Q: The target is a bacterial VapC45 PIN like domain-containing protein.

Target sequence: MTPARFLLDRSVGGRALVSRLREANWDVRTLAEAYGDARAQTMRDEEWISEGTLAGFILVTKDHRVATRPLEAQAIHAAGARVVTFARGDITAATMGDMCLEFAEALHNLARANPPFVISLSRGGLRRKKLYFP

Starting minibinder: QPNLTLEELLDAVENLSDSEYEQLKNESDEATDALKEGVDDDDLSPEKDRAIQAIVRFRYLLAVKRGDKKIVREGAEAYLQALRAAQ

In silico complex, binder last:
Amino acid sequence: MTPARFLLDRSVGGRALVSRLREANWDVRTLAEAYGDARAQTMRDEEWISEGTLAGFILVTKDHRVATRPLEAQAIHAAGARVVTFARGDITAATMGDMCLEFAEALHNLARANPPFVISLSRGGLRRKKLYFP
Amino acid sequence: QPNLTLEELLDAVENLSDSEYEQLKNESDEATDALKEGVDDDDLSPEKDRAIQAIVRFRYLLAVKRGDKKIVREGAEAYLQALRAAQ
Repeated sequence: MTPARFLLDRSVGGRALVSRLREANWDVRTLAEAYGDARAQTMRDEEWISEGTLAGFILVTKDHRVATRPLEAQAIHAAGARVVTFARGDITAATMGDMCLEFAEALHNLARANPPFVISLSRGGLRRKKLYFP
Repeated sequence: QPNLTLEELLDAVENLSDSEYEQLKNESDEATDALKEGVDDDDLSPEKDRAIQAIVRFRYLLAVKRGDKKIVREGAEAYLQALRAAQ
């Protein structure tokens, strides 16, 4: 059984969400933890998608538009990335944590789902988003 | 801007500043949000799906190709049509 490992970008990787997921025994890393503070501040979106995927992570971002932003969508397709986002860009860390824990089993099962994909998480659950790339 | 002419858009993209480029990216994000409003991705009409694809392609061509005015013109025209559909 392939264990799920999650890489959180800067938009979701604040202390509150990370601590909550770790207390629930998730294997979660921030960009700074995976690549160092200096690099995490300068990684381009396509770069973190490619490198995080090669390292075996499910990628987590707050960017609800990632499937229609061409450089990101192209990177997701090319790398075979597994991406989780949230349905709203203004979501709080508390709400993100609540939803992640509510749907923890489904999110962990994504490690075994065929990439590439973008999954949007909302209070209604997981929904696949259409990936638009050039 | 849905009321831009094709020639106005082409003129604007010739010498985009960094801030103007960021503004176009924000406008493209808002247009795709508007096209998806109230519907799941599986329920998008073929017209809206094509409009989103045109927005994505124009933004891509703008980001990575410069100097090929024929490709930019074709992308810009499709983009304006997609913006009108988002109204």

A: All structures and effects on binding here are computed estimates, with no experimental test behind them.

Q: What happens on changing the binder's threonine 32 to tyrosine?

A: Thr32, in helix 2, only grazes the target's Thr68. The replacement is predicted to weaken binding. No reliable bound arrangement emerges, perhaps because the ring is too bulky here.

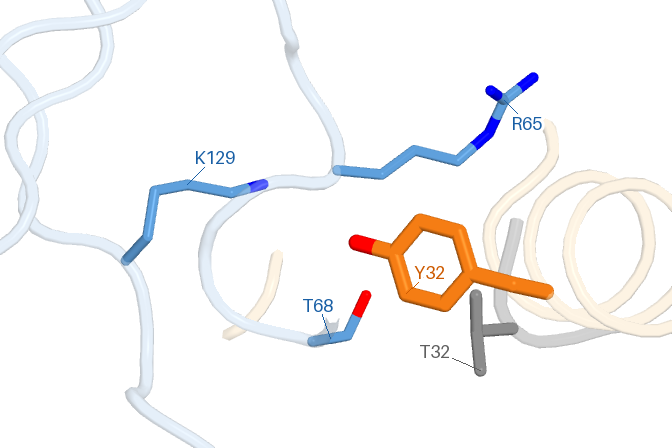
Threonine 32 (gray) to tyrosine (orange), with target Arg65, Thr68 and Lys129 in blue. Only one of the repeated predictions is pictured each time, with dashes for its possible hydrogen bonds; the description keeps to bonds found in a majority of the models.

Q: What about aspartate 41 to tryptophan?

A: This loop aspartate rests against target Lys129 and Lys130, forming a salt bridge with the first and a hydrogen bond to the second's backbone. Tryptophan is computed to be unfavorable. The binder's placement becomes uncertain, plausibly for lack of that charged anchor.

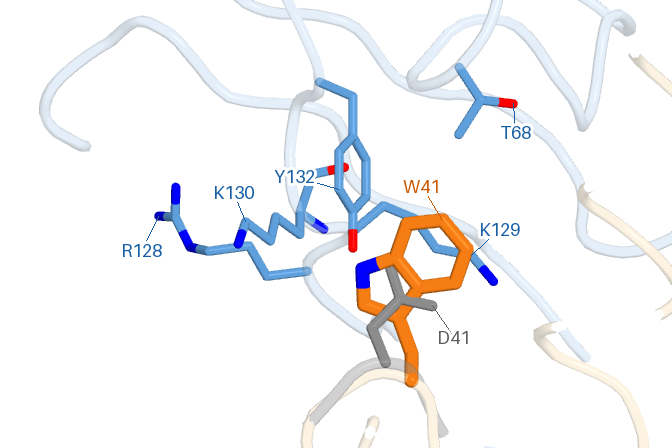
Aspartate 41 to tryptophan, with target Lys129 and Lys130.

Q: And threonine 32 to isoleucine?

A: Threonine offers just its glancing contact with target Thr68. Isoleucine is predicted to stabilize the complex, making this variant the reference, the best design so far. It packs against Thr68, probably because it keeps threonine's branched shape while adding nonpolar surface.

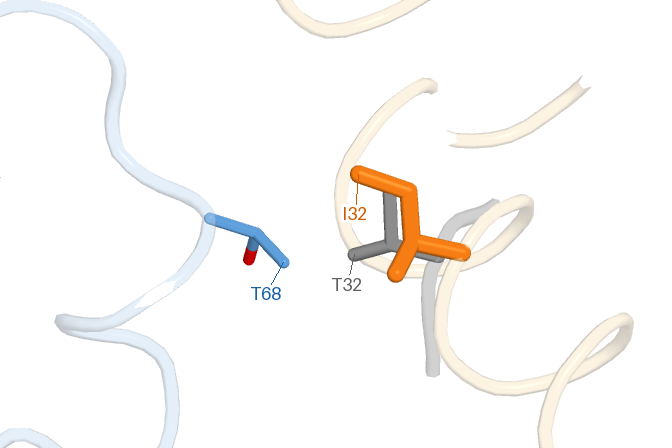
Threonine 32 to isoleucine, with target Thr68.

Q: From there, how does isoleucine 32 to phenylalanine fare?

A: Ile32 sits against target Thr68. Phenylalanine is expected to hurt greatly. As with tyrosine, no convincing complex appears, suggesting too little room for an aromatic ring.

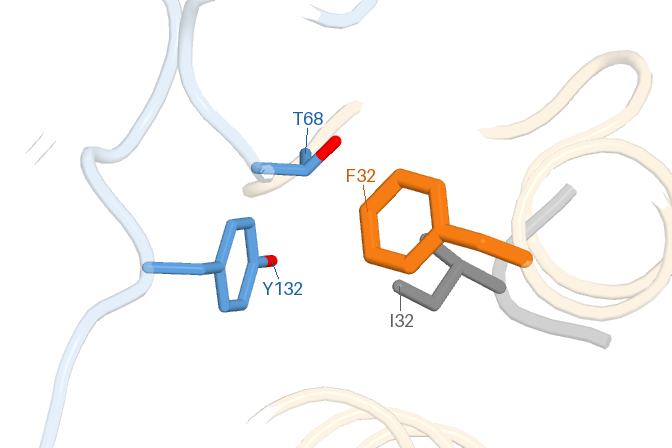
Isoleucine 32 to phenylalanine, with target Thr68 and Tyr132.

Q: What of valine 56 to alanine together with tyrosine 60 to valine?

A: Both lie in helix 3. Val56 touches target Thr68, Pro70 and Tyr132, while Tyr60 covers target Pro70, Leu71 and Pro134. The pair is predicted to destabilize the complex severely, leaving no dependable docking. Smaller side chains probably strip away hydrophobic packing, though their separate effects are unknown.

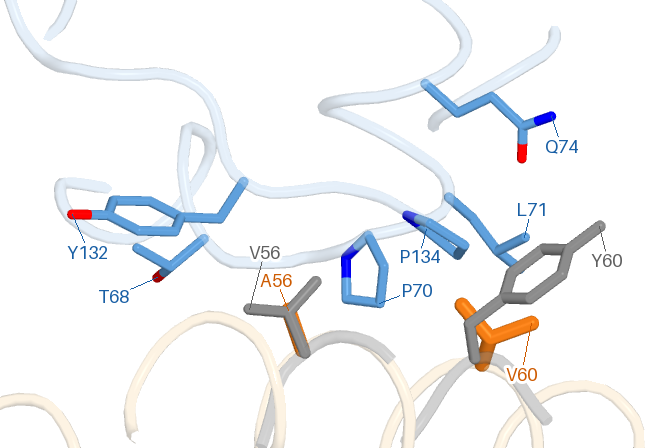
Valine 56 to alanine and tyrosine 60 to valine, with target Pro70, Leu71, Tyr132 and Pro134.

Q: How about isoleucine 52 to leucine?

A: Ile52, in helix 3, leans on target Tyr132. Leucine is computed to be highly unfavorable, and the binder cannot be placed reliably. The two residues are isomers, so the position of the branch may matter.

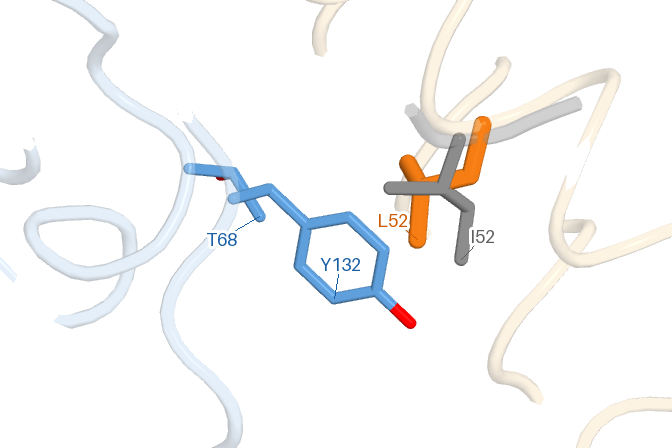
Isoleucine 52 to leucine, with target Thr68 and Tyr132.

Q: What does glutamine 53 to tryptophan do?

A: Gln53, in helix 3, touches target Tyr132 and hydrogen-bonds to the backbone of Phe133. The replacement is predicted to strengthen binding and joins the reference. Tryptophan packs against both aromatic residues. Its broad ring apparently outweighs losing the hydrogen bond and the packing of binder Asp49 against Tyr132.

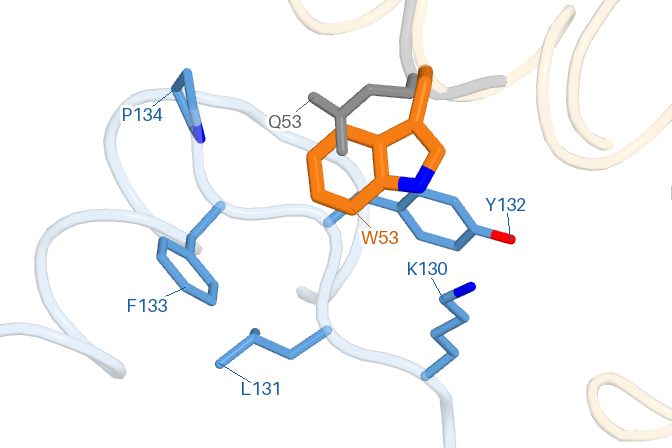
Glutamine 53 to tryptophan, with target Tyr132 and Phe133.

Q: And tryptophan 53 to glutamate with valine 56 to glutamine?

A: Trp53 lies against target Tyr132 and Phe133, and Val56 against target Thr68, Pro70 and Tyr132. Together the replacements are expected to hurt badly. No clear binding mode remains. Polar groups probably suit this largely nonpolar patch poorly, but neither change can be blamed alone.

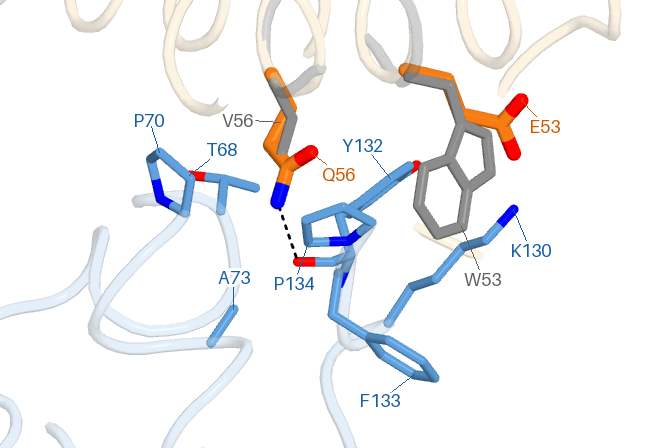
Tryptophan 53 to glutamate and valine 56 to glutamine, with target Pro70, Tyr132 and Phe133.

Q: With Trp53 in the binder, what does isoleucine 52 to leucine give?

A: Ile52 still contacts target Tyr132. Leucine is again predicted to weaken binding sharply, with no trustworthy placement, so the apparent shape mismatch persists with either neighbor at position 53.

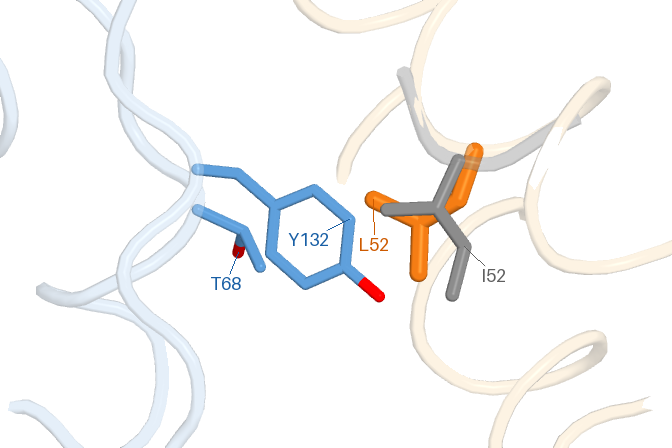
Isoleucine 52 to leucine, with target Thr68 and Tyr132.

Q: And isoleucine 52 to tyrosine?

A: The same contact with target Tyr132 is involved. Tyrosine is computed to be very unfavorable. The complex is poorly defined, and the ring may be too large for the space.

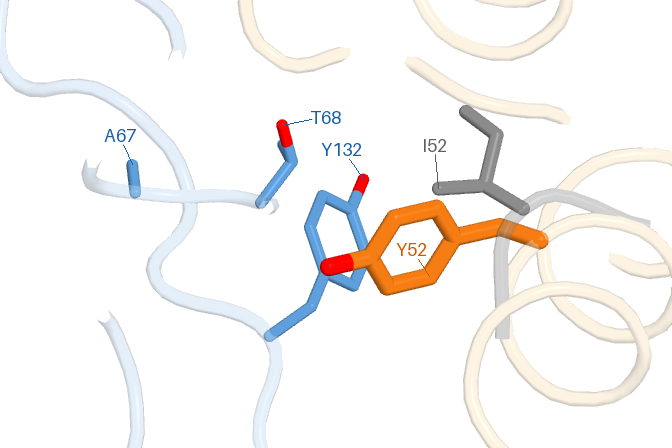
Isoleucine 52 to tyrosine, with target Ala67, Thr68 and Tyr132.

Q: How does aspartate 49 to methionine fare?

A: From helix 3, Asp49 makes a salt bridge with target Lys130 and a hydrogen bond to Tyr132. Methionine is predicted to destabilize the complex greatly. Docking becomes unreliable, presumably because a nonpolar side chain cannot replace those polar links.

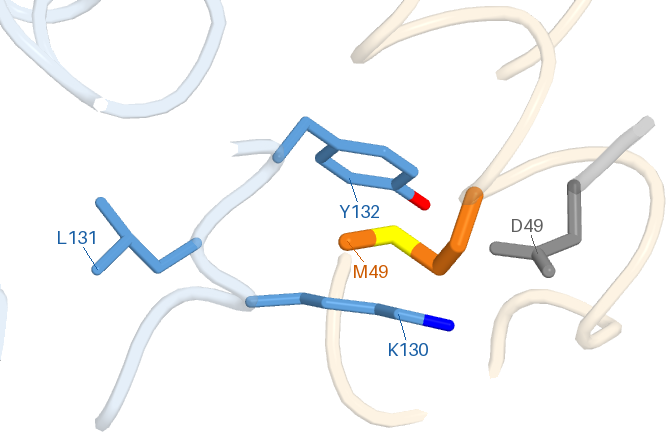
Aspartate 49 to methionine, overlaid on the reference pose, with target Lys130 and Tyr132.

Q: What about lysine 36 to asparagine?

A: Lys36, in helix 2, sits near another positive charge, target Lys129. Asparagine is expected to hurt considerably. It just brushes target Thr68, and the binder shifts: its Val56 leaves target Pro70, and its Tyr60 leaves target Leu71 and Gln74. Lysine may help maintain the alignment, though its contacts do not show how.

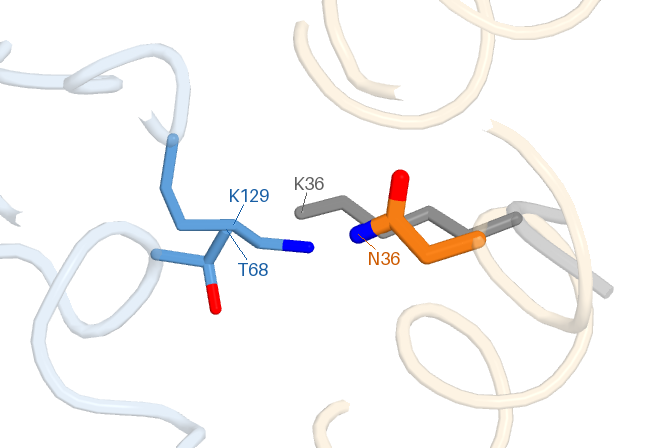
Lysine 36 to asparagine, with target Thr68 and Lys129.

Q: And aspartate 41 to proline?

A: Asp41 holds the charge of target Lys129 and the backbone of Lys130. Proline is predicted to weaken binding markedly, with no credible bound structure. Like tryptophan, it removes a carboxylate that seems important, and it may also distort the loop.

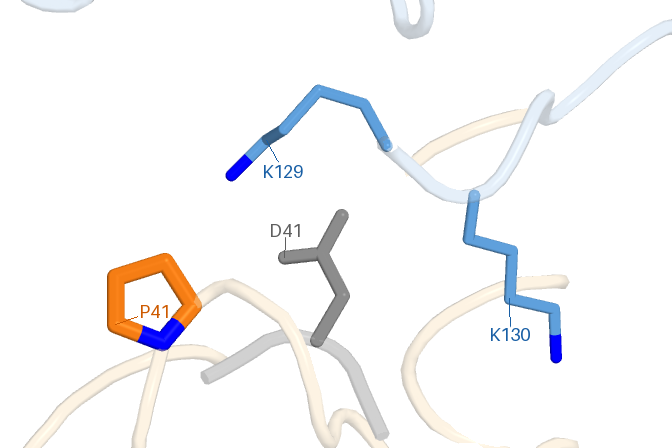
Aspartate 41 to proline, overlaid on the reference pose, with target Lys129 and Lys130.

Q: What comes of aspartate 29 to glutamine?

A: Asp29, in helix 2, rests on target Arg65 and forms salt bridges with it and Arg69. Glutamine is computed to be strongly unfavorable. The binder's position is left unresolved, suggesting that these arginines need a negative partner.

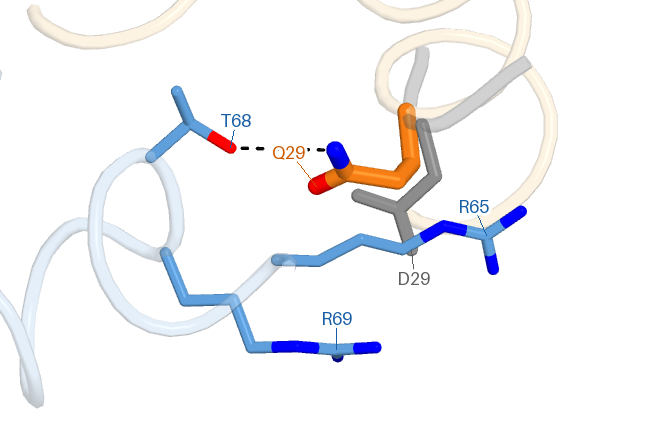
Aspartate 29 to glutamine, with target Arg65 and Arg69.

Q: How about isoleucine 52 to valine?

A: Ile52 packs against target Tyr132. Valine is predicted to stabilize the complex and enters the reference. It keeps that contact. Unlike leucine and tyrosine, it shares isoleucine's branching at the beta carbon, and its smaller size may ease the fit.

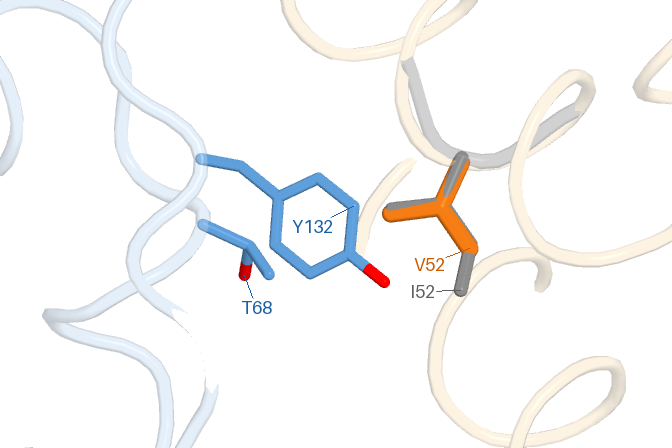
Isoleucine 52 to valine, with target Thr68 and Tyr132.

Q: What of alanine 12 to isoleucine with aspartate 40 to asparagine?

A: Ala12, in helix 1, has no consistent target contact, while Asp40, in the loop, touches target Arg127 and forms a salt bridge with it. The pair is expected to help, and both are carried forward. Asn40 stays against Arg127, trading the salt bridge for a hydrogen bond. Ile12 also lacks a lasting target contact and might act within the binder. Either could account for the gain.

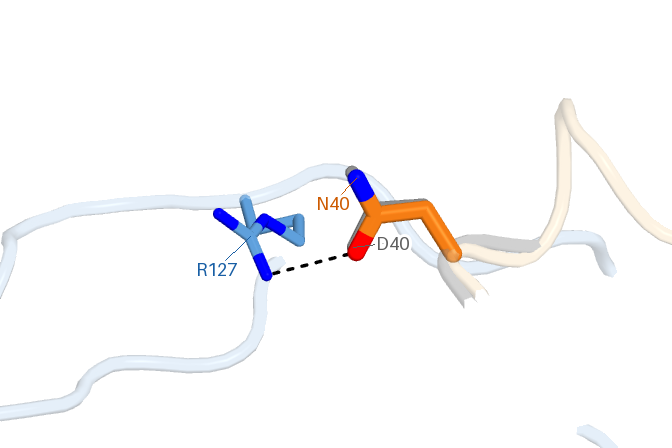
Aspartate 40 to asparagine, with target Arg127.

Q: And lysine 36 to tryptophan?

A: Lys36 remains near target Lys129. Tryptophan is predicted to destabilize the complex substantially. It only skims target Tyr132. Binder Asp42 gains a salt bridge to target Arg127, but binder Asn40 stops packing there, and binder Asp41 loses its packing and salt bridge with Lys129. Disturbing this loop probably costs more than removing the like charge saves.

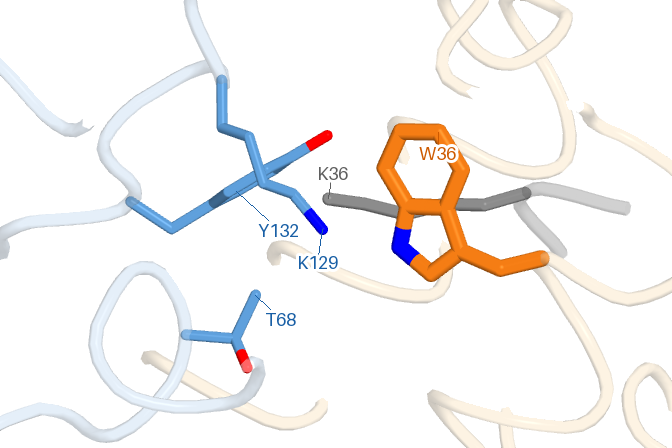
Lysine 36 to tryptophan, with target Thr68, Lys129 and Tyr132.

Q: Which variant ranks highest overall?

A: The one combining alanine 12 to isoleucine, threonine 32 to isoleucine, aspartate 40 to asparagine, isoleucine 52 to valine and glutamine 53 to tryptophan. It is computed to be far more favorable than the start, with a confidently modeled interface.

Its sequence: QPNLTLEELLDIVENLSDSEYEQLKNESDEAIDALKEGVNDDDLSPEKDRAVWAIVRFRYLLAVKRGDKKIVREGAEAYLQALRAAQ

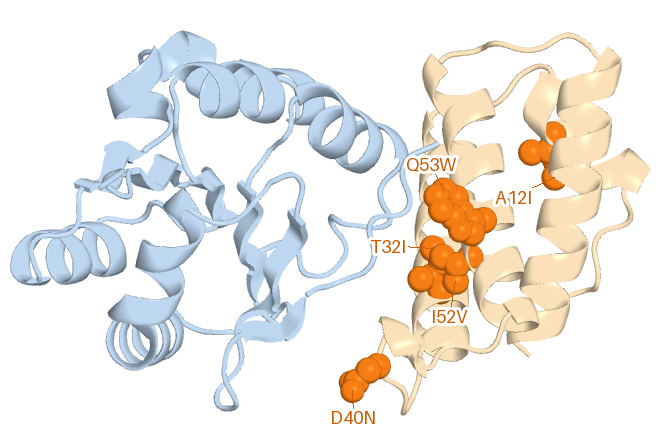
The whole complex, with the target pale blue, the binder pale orange and side chains that differ from the start as orange spheres.

Q: What does this target want from a binder?

A: The predictions favor acidic side chains facing its basic loops: binder Asp29 for target Arg65 and Arg69, Asp41 for target Lys129, and Asp49 for target Lys130. Binder Asp33 also pairs with Arg65, while neutral Asn40 is accommodated beside target Arg127.

They also favor closely fitted nonpolar packing. Beta-branched Ile32 and Val52 on the binder meet target Thr68 and Tyr132, the binder's broad Trp53 covers target Tyr132 and Phe133, and its Val56 and Tyr60 cover the patch around target Pro70 and Pro134.

In the binder, they argue against aromatic rings at 32, leucine or tyrosine at 52, and removing the charge at 29, 41 or 49. Shrinking 56 and 60 together, or making 53 and 56 polar together, is also disfavored. Lysine is preferred over asparagine or tryptophan at 36, despite the positive charge nearby.